The target is the Novel toxin 21 domain-containing protein from Neisseria meningitidis.

Target sequence: MVKTADGYKAIAHIQAGDRVLSKDEASGKTEYKPVTARYGNPYQETVYIEVSDGIGNSQTLVSNKIHPFYSQGKWIQADRLKKGDTLLSESGAKQTVQNITLKQQPLKAYNLTVADWHTYFVKSSQAETEGVWVHNDCSSRKTPSTPVYENDSEAYAAAKKLGYRKIKERTRNDAAIFKKGKSYISRDVDSHNGGAWKEASSPKNLNRKETRNGTFDKNLNRIGD

Starting minibinder sequence: DEEEEKLEKLIDWYIEEFKKIFLDVSEDDIEMFLTVLFVSSDKEYTFDEVYENAKVFLLGDYI

Structure prediction before any mutation:
């Protein structure tokens, strides 16, 4: 749930132009700011963050590993929070971390870009507590050379549409490998020339530039070495 | 190969079962979930474990 001008809304239903409560890190002022984008990405792990307001209310926040939470003057990614850390609420009250659990559990995680101040407030849908202050910075650091596919799940969906099937072998960089006949592809982790795929005649040959057939776009057109 | 075929059959079976349970969820989203689940781990899951994970992924409102 995200704090909006119309109350708390499910983040999956937030649209660009919706106004969310934001807080300026520099001034501490709060205002409703327009959402400029919403996106959802698959993650392989889920972080469960149990917090308490110290007056009988608790909630469990469910997050991807890298989403930044404000604690004690710093933005701390979810999987680096620890028991005793304090999160900041809408009112300026604190909620204290009671437990952190990392699970090997698939998560579709949403994030927003928020105009000007890049922050918003989230709470569990069933919680009686205030929302806690979070930053959208984990996704805003993308550069022109960011990977076309950020994880194996994005790559699998795209590879399946191209007629490829996942195999057990993985690259040395721990990317999933997909096979179609004698063709093997894996996502371009570095994307130095904007490529989506690396392709080779065997799983072993994917691991070295000298043995690969090249770098390819989303549609498997060769665009480089 | 035999392992690839077993994974595809397992995913196809779960797609058909979950289409009956998650009526407002696209087949593509169900497949994406199953792909993430089975690609990220070699663990053998019970149906109930897969179902509980599916609820988190397909129906969740999380960051």
């Amino acid at each position: 749930m995200v704090k909006t001008a119309d109350g708390y809304k499910a983040i999956a239903h937030i649209q660009a132009g919706d106004r969310v409560l934001s807080k300026d890190e520099a001034s501490g002022k709060t205002e409703y700011k327009p959402v400029t984008a919403r996106y959802g990405n698959p993650y392989q792990e889920t972080v469960y963050i149990e917090v308490s307001d110290g007056i009988g209310n608790s909630q469990t926040l469910v997050s991807n590993k890298i989403h930044p939470f404000y604690s004690q003057g710093k933005w701390i990614q979810a999987d680096r929070l620890k028991k005793g850390d304090t999160l900041l609420s809408e009112s300026g009250a604190k909620q204290t971390v009671q437990n952190i659990t990392l699970k090997q559990q698939p998560l579709k995680a949403y994030n927003l870009t928020v105009a000007d101040w890049h922050t918003y407030f989230v709470k569990s849908s069933q919680a009686e507590t205030e929302g806690v202050w979070v930053h959208n910075d984990c996704s805003s650091r993308k550069t022109p050379s960011t990977p076309v596919y950020e994880n194996d799940s994005e790559a699998y969906a795209a590879a399946k549409k191209l007629g490829y099937r996942k195999i057990k072998e993985r690259t040395r960089n721990d990317a999933a490998i997909f096979k179609k006949g004698k063709s093997y592809i894996s996502r371009d982790v570095d994307s130095h020339n904007g490529g989506a795929w690396k392709e080779a005649s065997s799983p072993k040959n994917l691991n070295r530039k000298e043995t690969r057939n090249g770098t390819f776009d989303k549609n498997l057109n060769r665009i480089g070495d | 190969d035999e392992e690839e075929e077993k994974l595809e059959k397992l995913i196809d079976w779960y797609i058909e079962e979950f289409k009956k349970i998650f009526l407002d969820v696209s087949e593509d989203d169900i497949e994406m979930f199953l792909t993430v689940l089975f690609v990220s781990s070699d663990k053998e899951y019970t149906f109930d474990e897969v179902y509980e994970n599916a609820k988190v992924f397909l129906l969740g409102d999380y960051i």

Every structure and binding effect described here is predicted by computation, and none is measured in a laboratory.

Should the binder edit S40P be considered a gain-of-binding variant? Yes, it is predicted to gain binding, and it becomes the incumbent, the design that further edits build on. Serine and proline both rest against the target's Q44, so contacts do not explain the gain. Proline may stiffen this loop after helix 2.

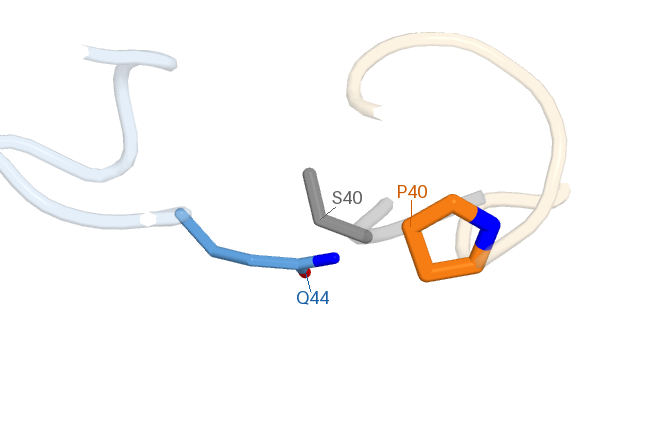
S40P beside the target's Q44, with the old side chain gray, the new one orange and the target blue. The close-ups each come from a single predicted structure, whose polar contacts are dashed; the description keeps to bonds found in a majority of the models.

In what direction, if any, would L37V, V56E and F57I move binding? Sharply downward, by prediction. In the incumbent, L37 on helix 2 touches the target's P106, while on helix 3, V56 meets target Q105 and F57 covers target P42, P106, L107 and K108. The variant cannot be placed reliably. Shrinking hydrophobic side chains and adding a charge probably spoils this patch, though no single edit can be blamed.

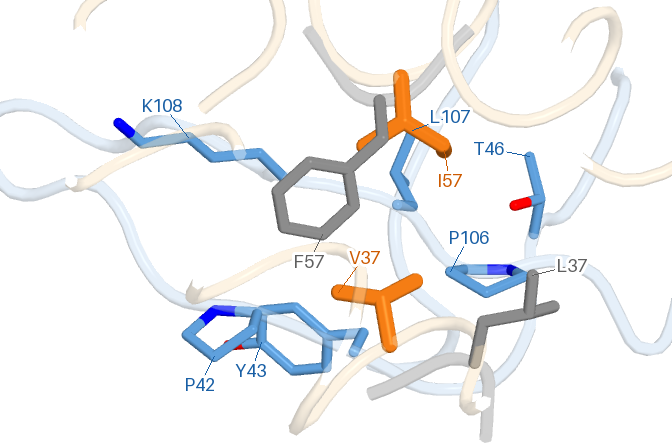
F57I and L37V overlaid on the earlier pose, near target P42, P106, L107 and K108.

Does a variant with E31L, F33Y and V36T bind less or more avidly than the incumbent? Far more avidly, the prediction says, and all three helix 2 edits are carried forward. E31 has no stable partner, whereas L31 lies against the target's A157, K160 and K161, where leucine plausibly suits the alanine and the lysines' hydrocarbon stems. Y33 keeps target P106, and T36 keeps target Q44 and P106 but leaves P42. Helix 1 also engages: E4 and E8 gain salt bridges to target K166 and K160, respectively, and L7 reaches target Y156. The credit belongs to the edits as a group.

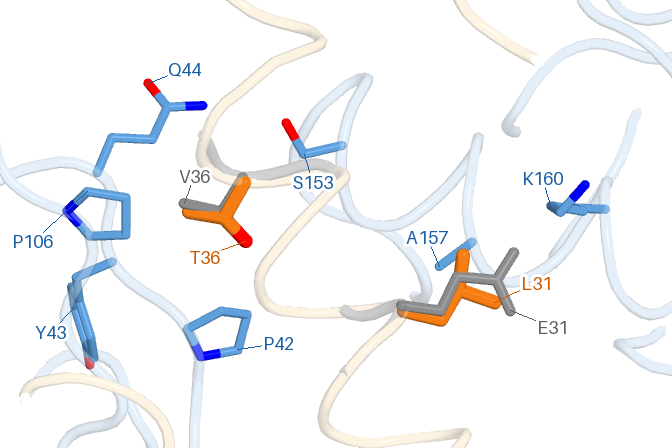
V36T and E31L near target Q44, P106, A157 and K160, with the old binder overlaid on the new pose.

Up, down or flat: how does T35V affect binding? Flat in the prediction, so T35 stays. Valine fits against the target's S153, Y156 and A157 as threonine does, and its backbone still hydrogen-bonds to S153. The bond from threonine's hydroxyl disappears, suggesting that shape matters more at this helix 2 position.

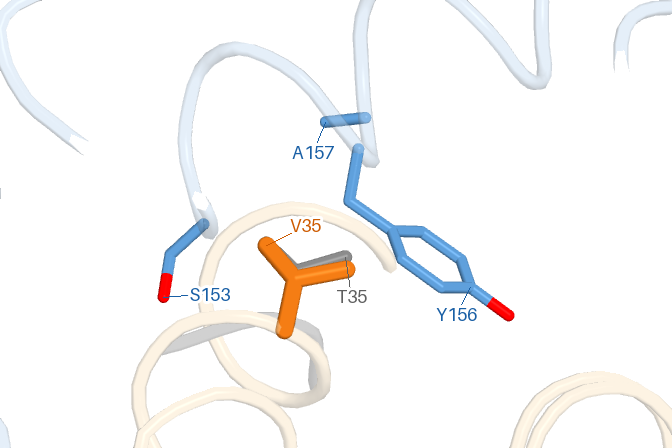
T35V beside target S153, Y156 and A157.

Do L31K, F57L and D61R make a gain-of-binding variant? No, predicted binding falls steeply, and no dependable pose emerges. L31K puts a positive charge where leucine meets target lysines, and F57L removes the ring lying across target P42 and P106 through K108. D61R reverses the charge of a tail residue that hydrogen-bonds to the target backbone at M1, I11 and A12. Any of these could hurt.

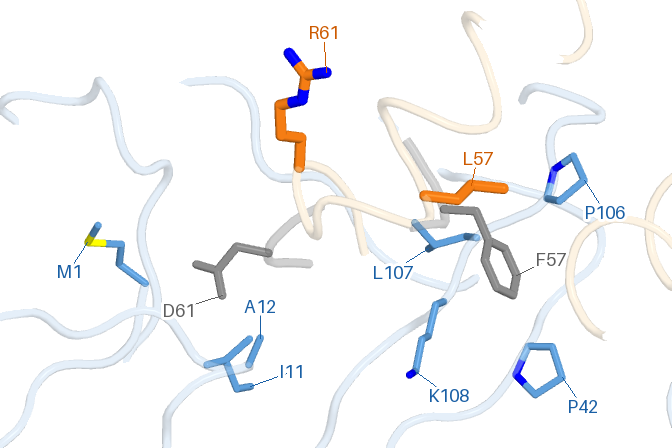
F57L and D61R overlaid on the earlier pose, near target M1, I11, A12, P42 and P106.

Which way, if any, would D12G, Y33E and F57I move binding? Far downward, as computed, with no trustworthy placement. The incumbent's D12 forms a salt bridge with target K160, and both rings touch target P106. Glycine gives up that charge and may loosen helix 1, while glutamate and isoleucine probably cover the proline less well than aromatics.

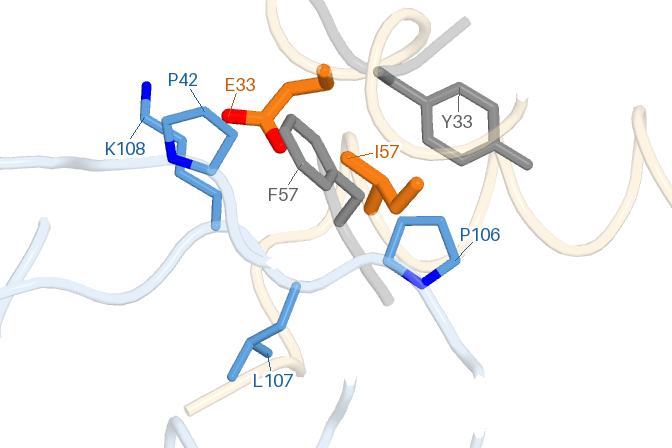
F57I and Y33E overlaid on the earlier pose, near target P42, P106, L107 and K108.

Would Y62D bind less or more avidly than the incumbent? Less avidly, according to the prediction. This tail residue still touches the target's V62 and L107, but its backbone no longer hydrogen-bonds to that of target Y110. A charge beside those hydrophobic residues may pull the tail out of alignment.

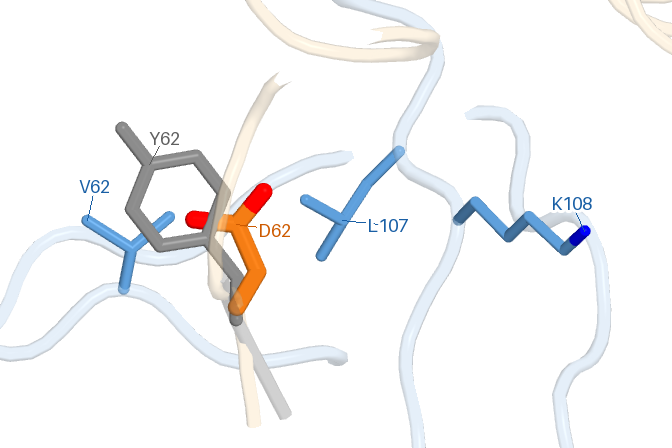
Y62D beside target V62, L107 and K108.

Is binding up, down or flat with N53S, D61N and I63L? Predicted binding is flat, and the incumbent stands. On helix 3, S53 loses the hydrogen bond to target Q105 and only grazes it. N61 gives up the bonds to the target backbone but still touches target A10. L63 retains its backbone pairing with target V62 and N64 and its seat among target S63, H67, F69 and V122. The contacts leave unexplained why the lost bonds cost so little.

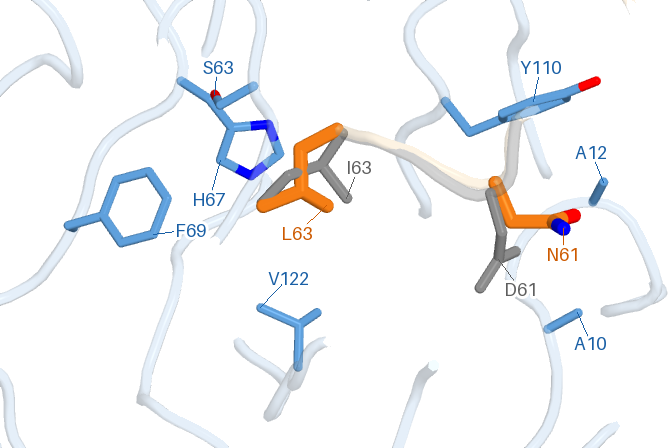
I63L and D61N near target A10, A12, H67, F69 and V122.

Should D12A with D28N count as a gain of binding? No, it is a large predicted loss. D12 on helix 1 and D28 on helix 2 form salt bridges with target K160 and K161, respectively, and neither replacement holds a partner. The bridges from E4 to target K166 and E8 to target K160 also go, as does L7's contact with target Y156. This basic face appears to need acidic partners.

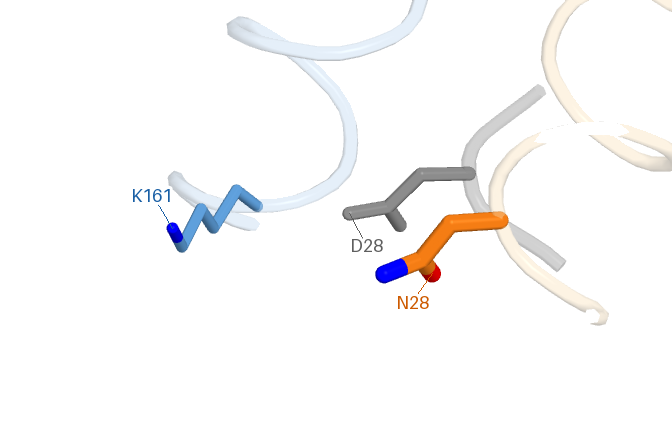
D28N beside target K161.

In what direction would E8Q, T36H and G60M move binding? Steeply downward in the model. Q8 gives up salt bridges with target K160 and R165 and merely brushes target Y156. H36 leaves target Q44 and touches P42, P106 and S153, while the binder's M32 and Y33 lose packing, perhaps through crowding. Tail position 60 hardly meets the target either way. Lost charge and added bulk are both plausible causes.

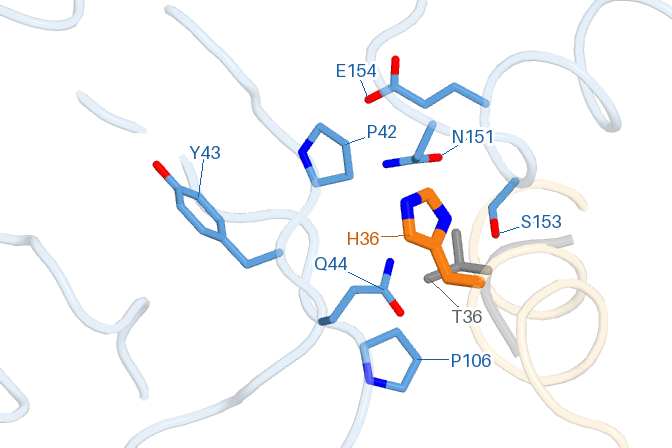
T36H among target P42, Q44, P106 and S153.

Can you tell whether T35H binds less or more avidly than the incumbent? It is expected to bind less avidly. Histidine keeps target Y156 and A157 but loses its hold on S153. Despite new contacts from E4 to target R165 and V39 to target K166, helix 1 loses salt bridges and L7's packing. Since valine is tolerated here, the ring's size is the likelier problem than the missing hydroxyl.

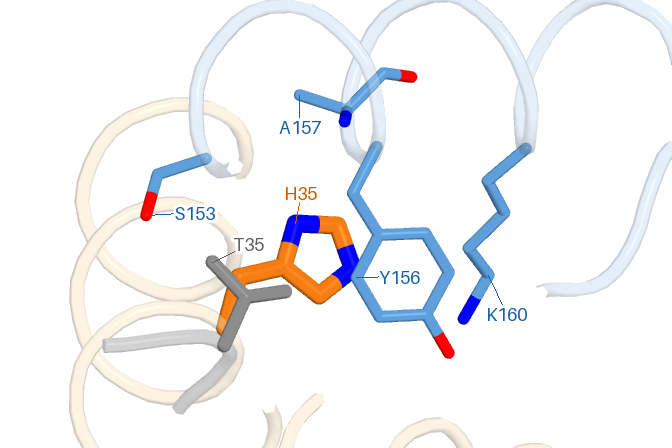
T35H beside target S153, Y156, A157 and K160.

Up, down or flat: what do N53M and Y62G do to binding? Up, by prediction, and this pair joins the incumbent. M53 replaces a hydrogen bond to target Q105 with packing against it. G62 sheds tyrosine's contacts with target V62 and L107 but, unlike aspartate, preserves the backbone bond to target Y110. The ring thus seems dispensable, although this round cannot say which edit brings the gain.

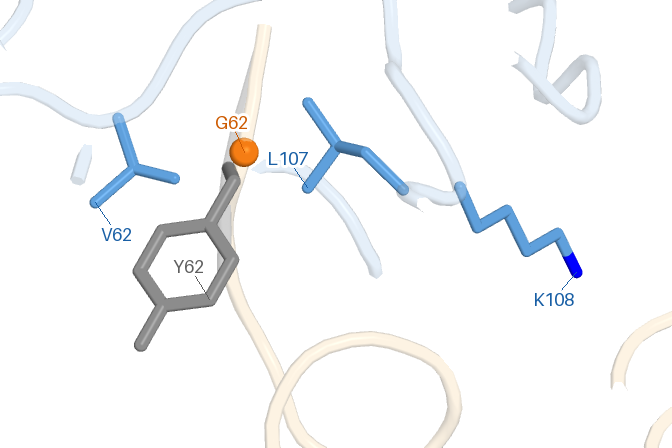
Y62G beside target V62, L107 and K108.

Is the combination of M32E, T35D and M53N a gain-of-binding variant? No, computed binding drops heavily, and the binder shifts on the target. On helix 2, E32 trades methionine's packing against target P42 and E154 for a salt bridge with K108, while D35 comes away from target S153, Y156 and A157. N53 still touches target Q105, but E4 loses target K166 and I167. Acids probably fit poorly in these closely packed positions.

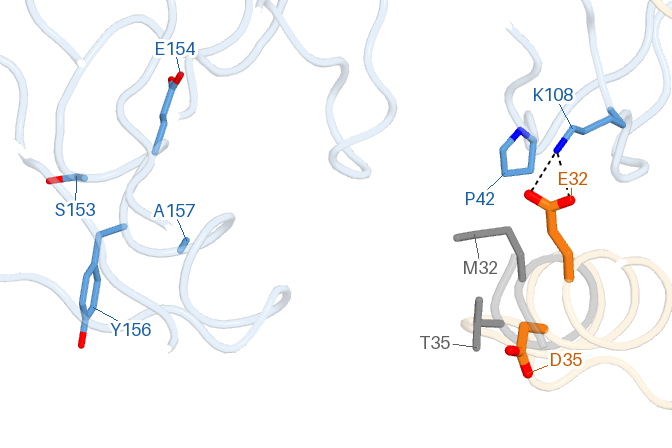
M32E and T35D near target P42, K108, S153, E154 and Y156.

Where, if anywhere, would F47Y and F57Y move binding? It is predicted to stay put, so neither helix 3 edit is kept. Position 47 makes no lasting contact either way, and Y57 covers target P42, P106, L107 and K108 just as phenylalanine does. Nearby contacts rearrange, but keeping the ring seems sufficient.

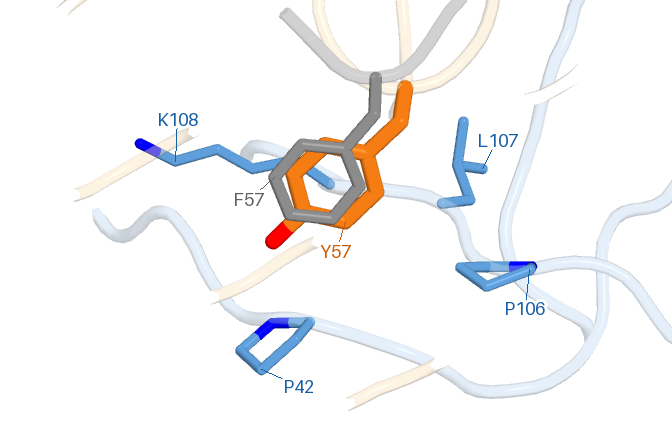
F57Y against target P42, P106, L107 and K108.

With E4D and W13F, does the binder hold on less or more avidly? About equally avidly in the model, and the incumbent remains. On helix 1, D4 keeps the salt bridge to target K166 and the contact with I167, adding a hydrogen bond to the target backbone at K168. Neither aromatic at position 13 steadily engages the target. Either acid appears to serve at position 4.

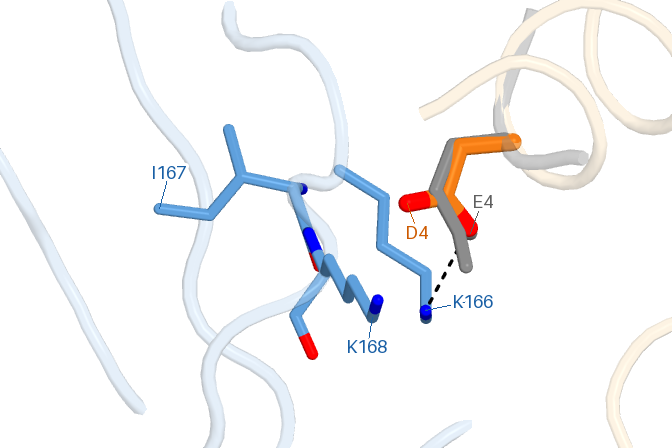
E4D beside target K166, I167 and K168.

Is it up, down or flat for E8K, D61E and G62A? Far down in predicted binding. K8 loses the salt bridges to target K160 and R165, which would be expected to repel it. E61 moves from the backbone of target M1, I11 and A12 to S125, while A62 keeps the bond to target Y110 and touches target V62 and L107. Charge reversal is a likely culprit, though it is not tested alone.

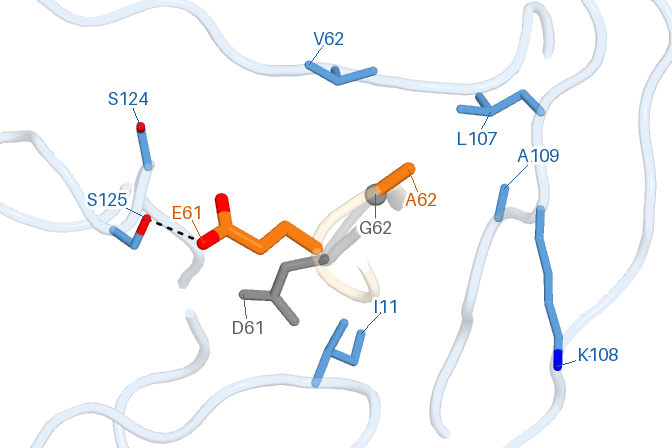
G62A and D61E near target I11, V62, L107 and S125.

Should T35Y be considered a gain-of-binding variant? No, it is predicted to lose binding. Tyrosine reaches target D152 and K166 but forfeits target A157 and the hydrogen bonds with S153. Other contacts form, yet L7 leaves target Y156 and L31 leaves target K161. As with histidine, a large ring seems to disturb how the helices sit.

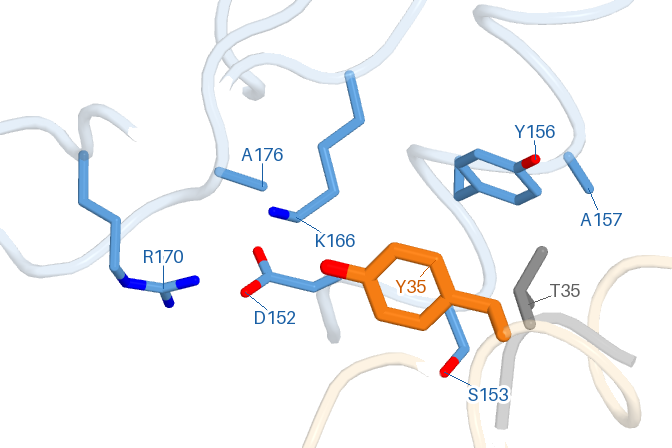
T35Y among target D152, S153, Y156, A157 and K166.

In what direction, if any, would D12K and P40S move binding? Downward, the computation says, so neither is kept. K12 loses the salt bridge with target K160, and E4 switches from target K166 to R165. S40 still touches target Q44. Both edits may contribute, since one puts lysine near lysine and the other undoes a substitution favored on its own.

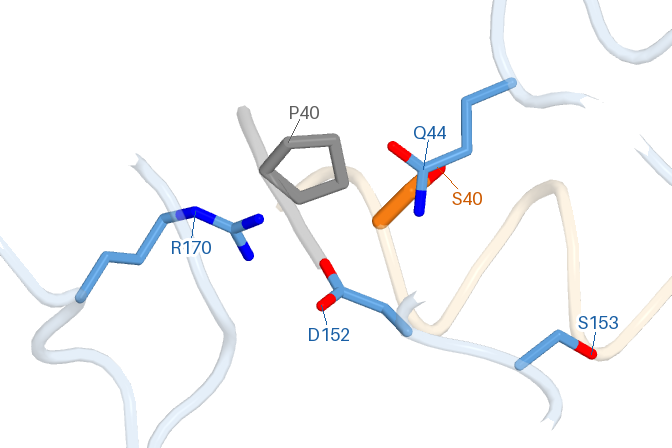
P40S near target Q44, D152, S153 and R170.

The best design of the series carries E31L, F33Y, V36T, S40P, N53M and Y62G. It is predicted to bind far better than the start, with a confidently modelled interface.

Its sequence: DEEEEKLEKLIDWYIEEFKKIFLDVSEDDILMYLTTLFVPSDKEYTFDEVYEMAKVFLLGDGI

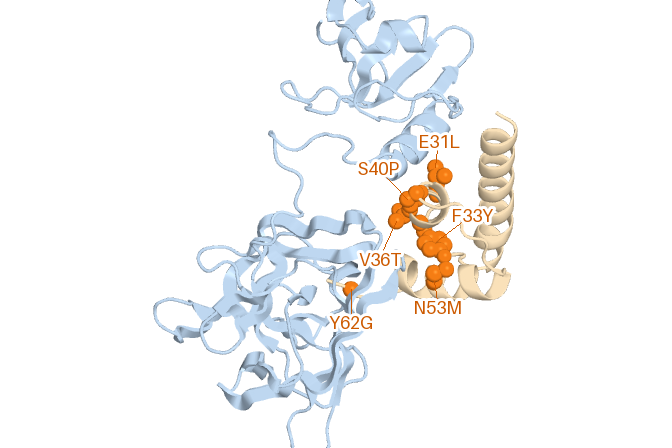
The whole final complex, with the target pale blue, the binder pale orange and side chains that differ from the start as orange spheres.

What, then, does this target want from a binder? The predictions favor acids at binder positions 4, 8, 12 and 28, facing the target's K160, K161, R165 and K166. Against the target helix bearing S153, Y156 and A157, they favor leucine at 31 and a compact threonine or valine at 35. Around target P42 and Q105 through K108, the preferred design offers methionines at 32 and 53, aromatic rings at 33 and 57, threonine at 36 and hydrophobic residues at 37 and 56, with proline at loop position 40. The tail appears to rely on backbone hydrogen bonds, with glycine acceptable at 62 and isoleucine or leucine at 63.

The predictions disfavor rings at 35 and aspartate at 62, each tested alone. On the less certain evidence of combined edits, they also argue against neutralizing or reversing the binder's acids that face the basic patch, putting charges into the packed face of helix 2, adding bulk at 36 and removing the ring at 57.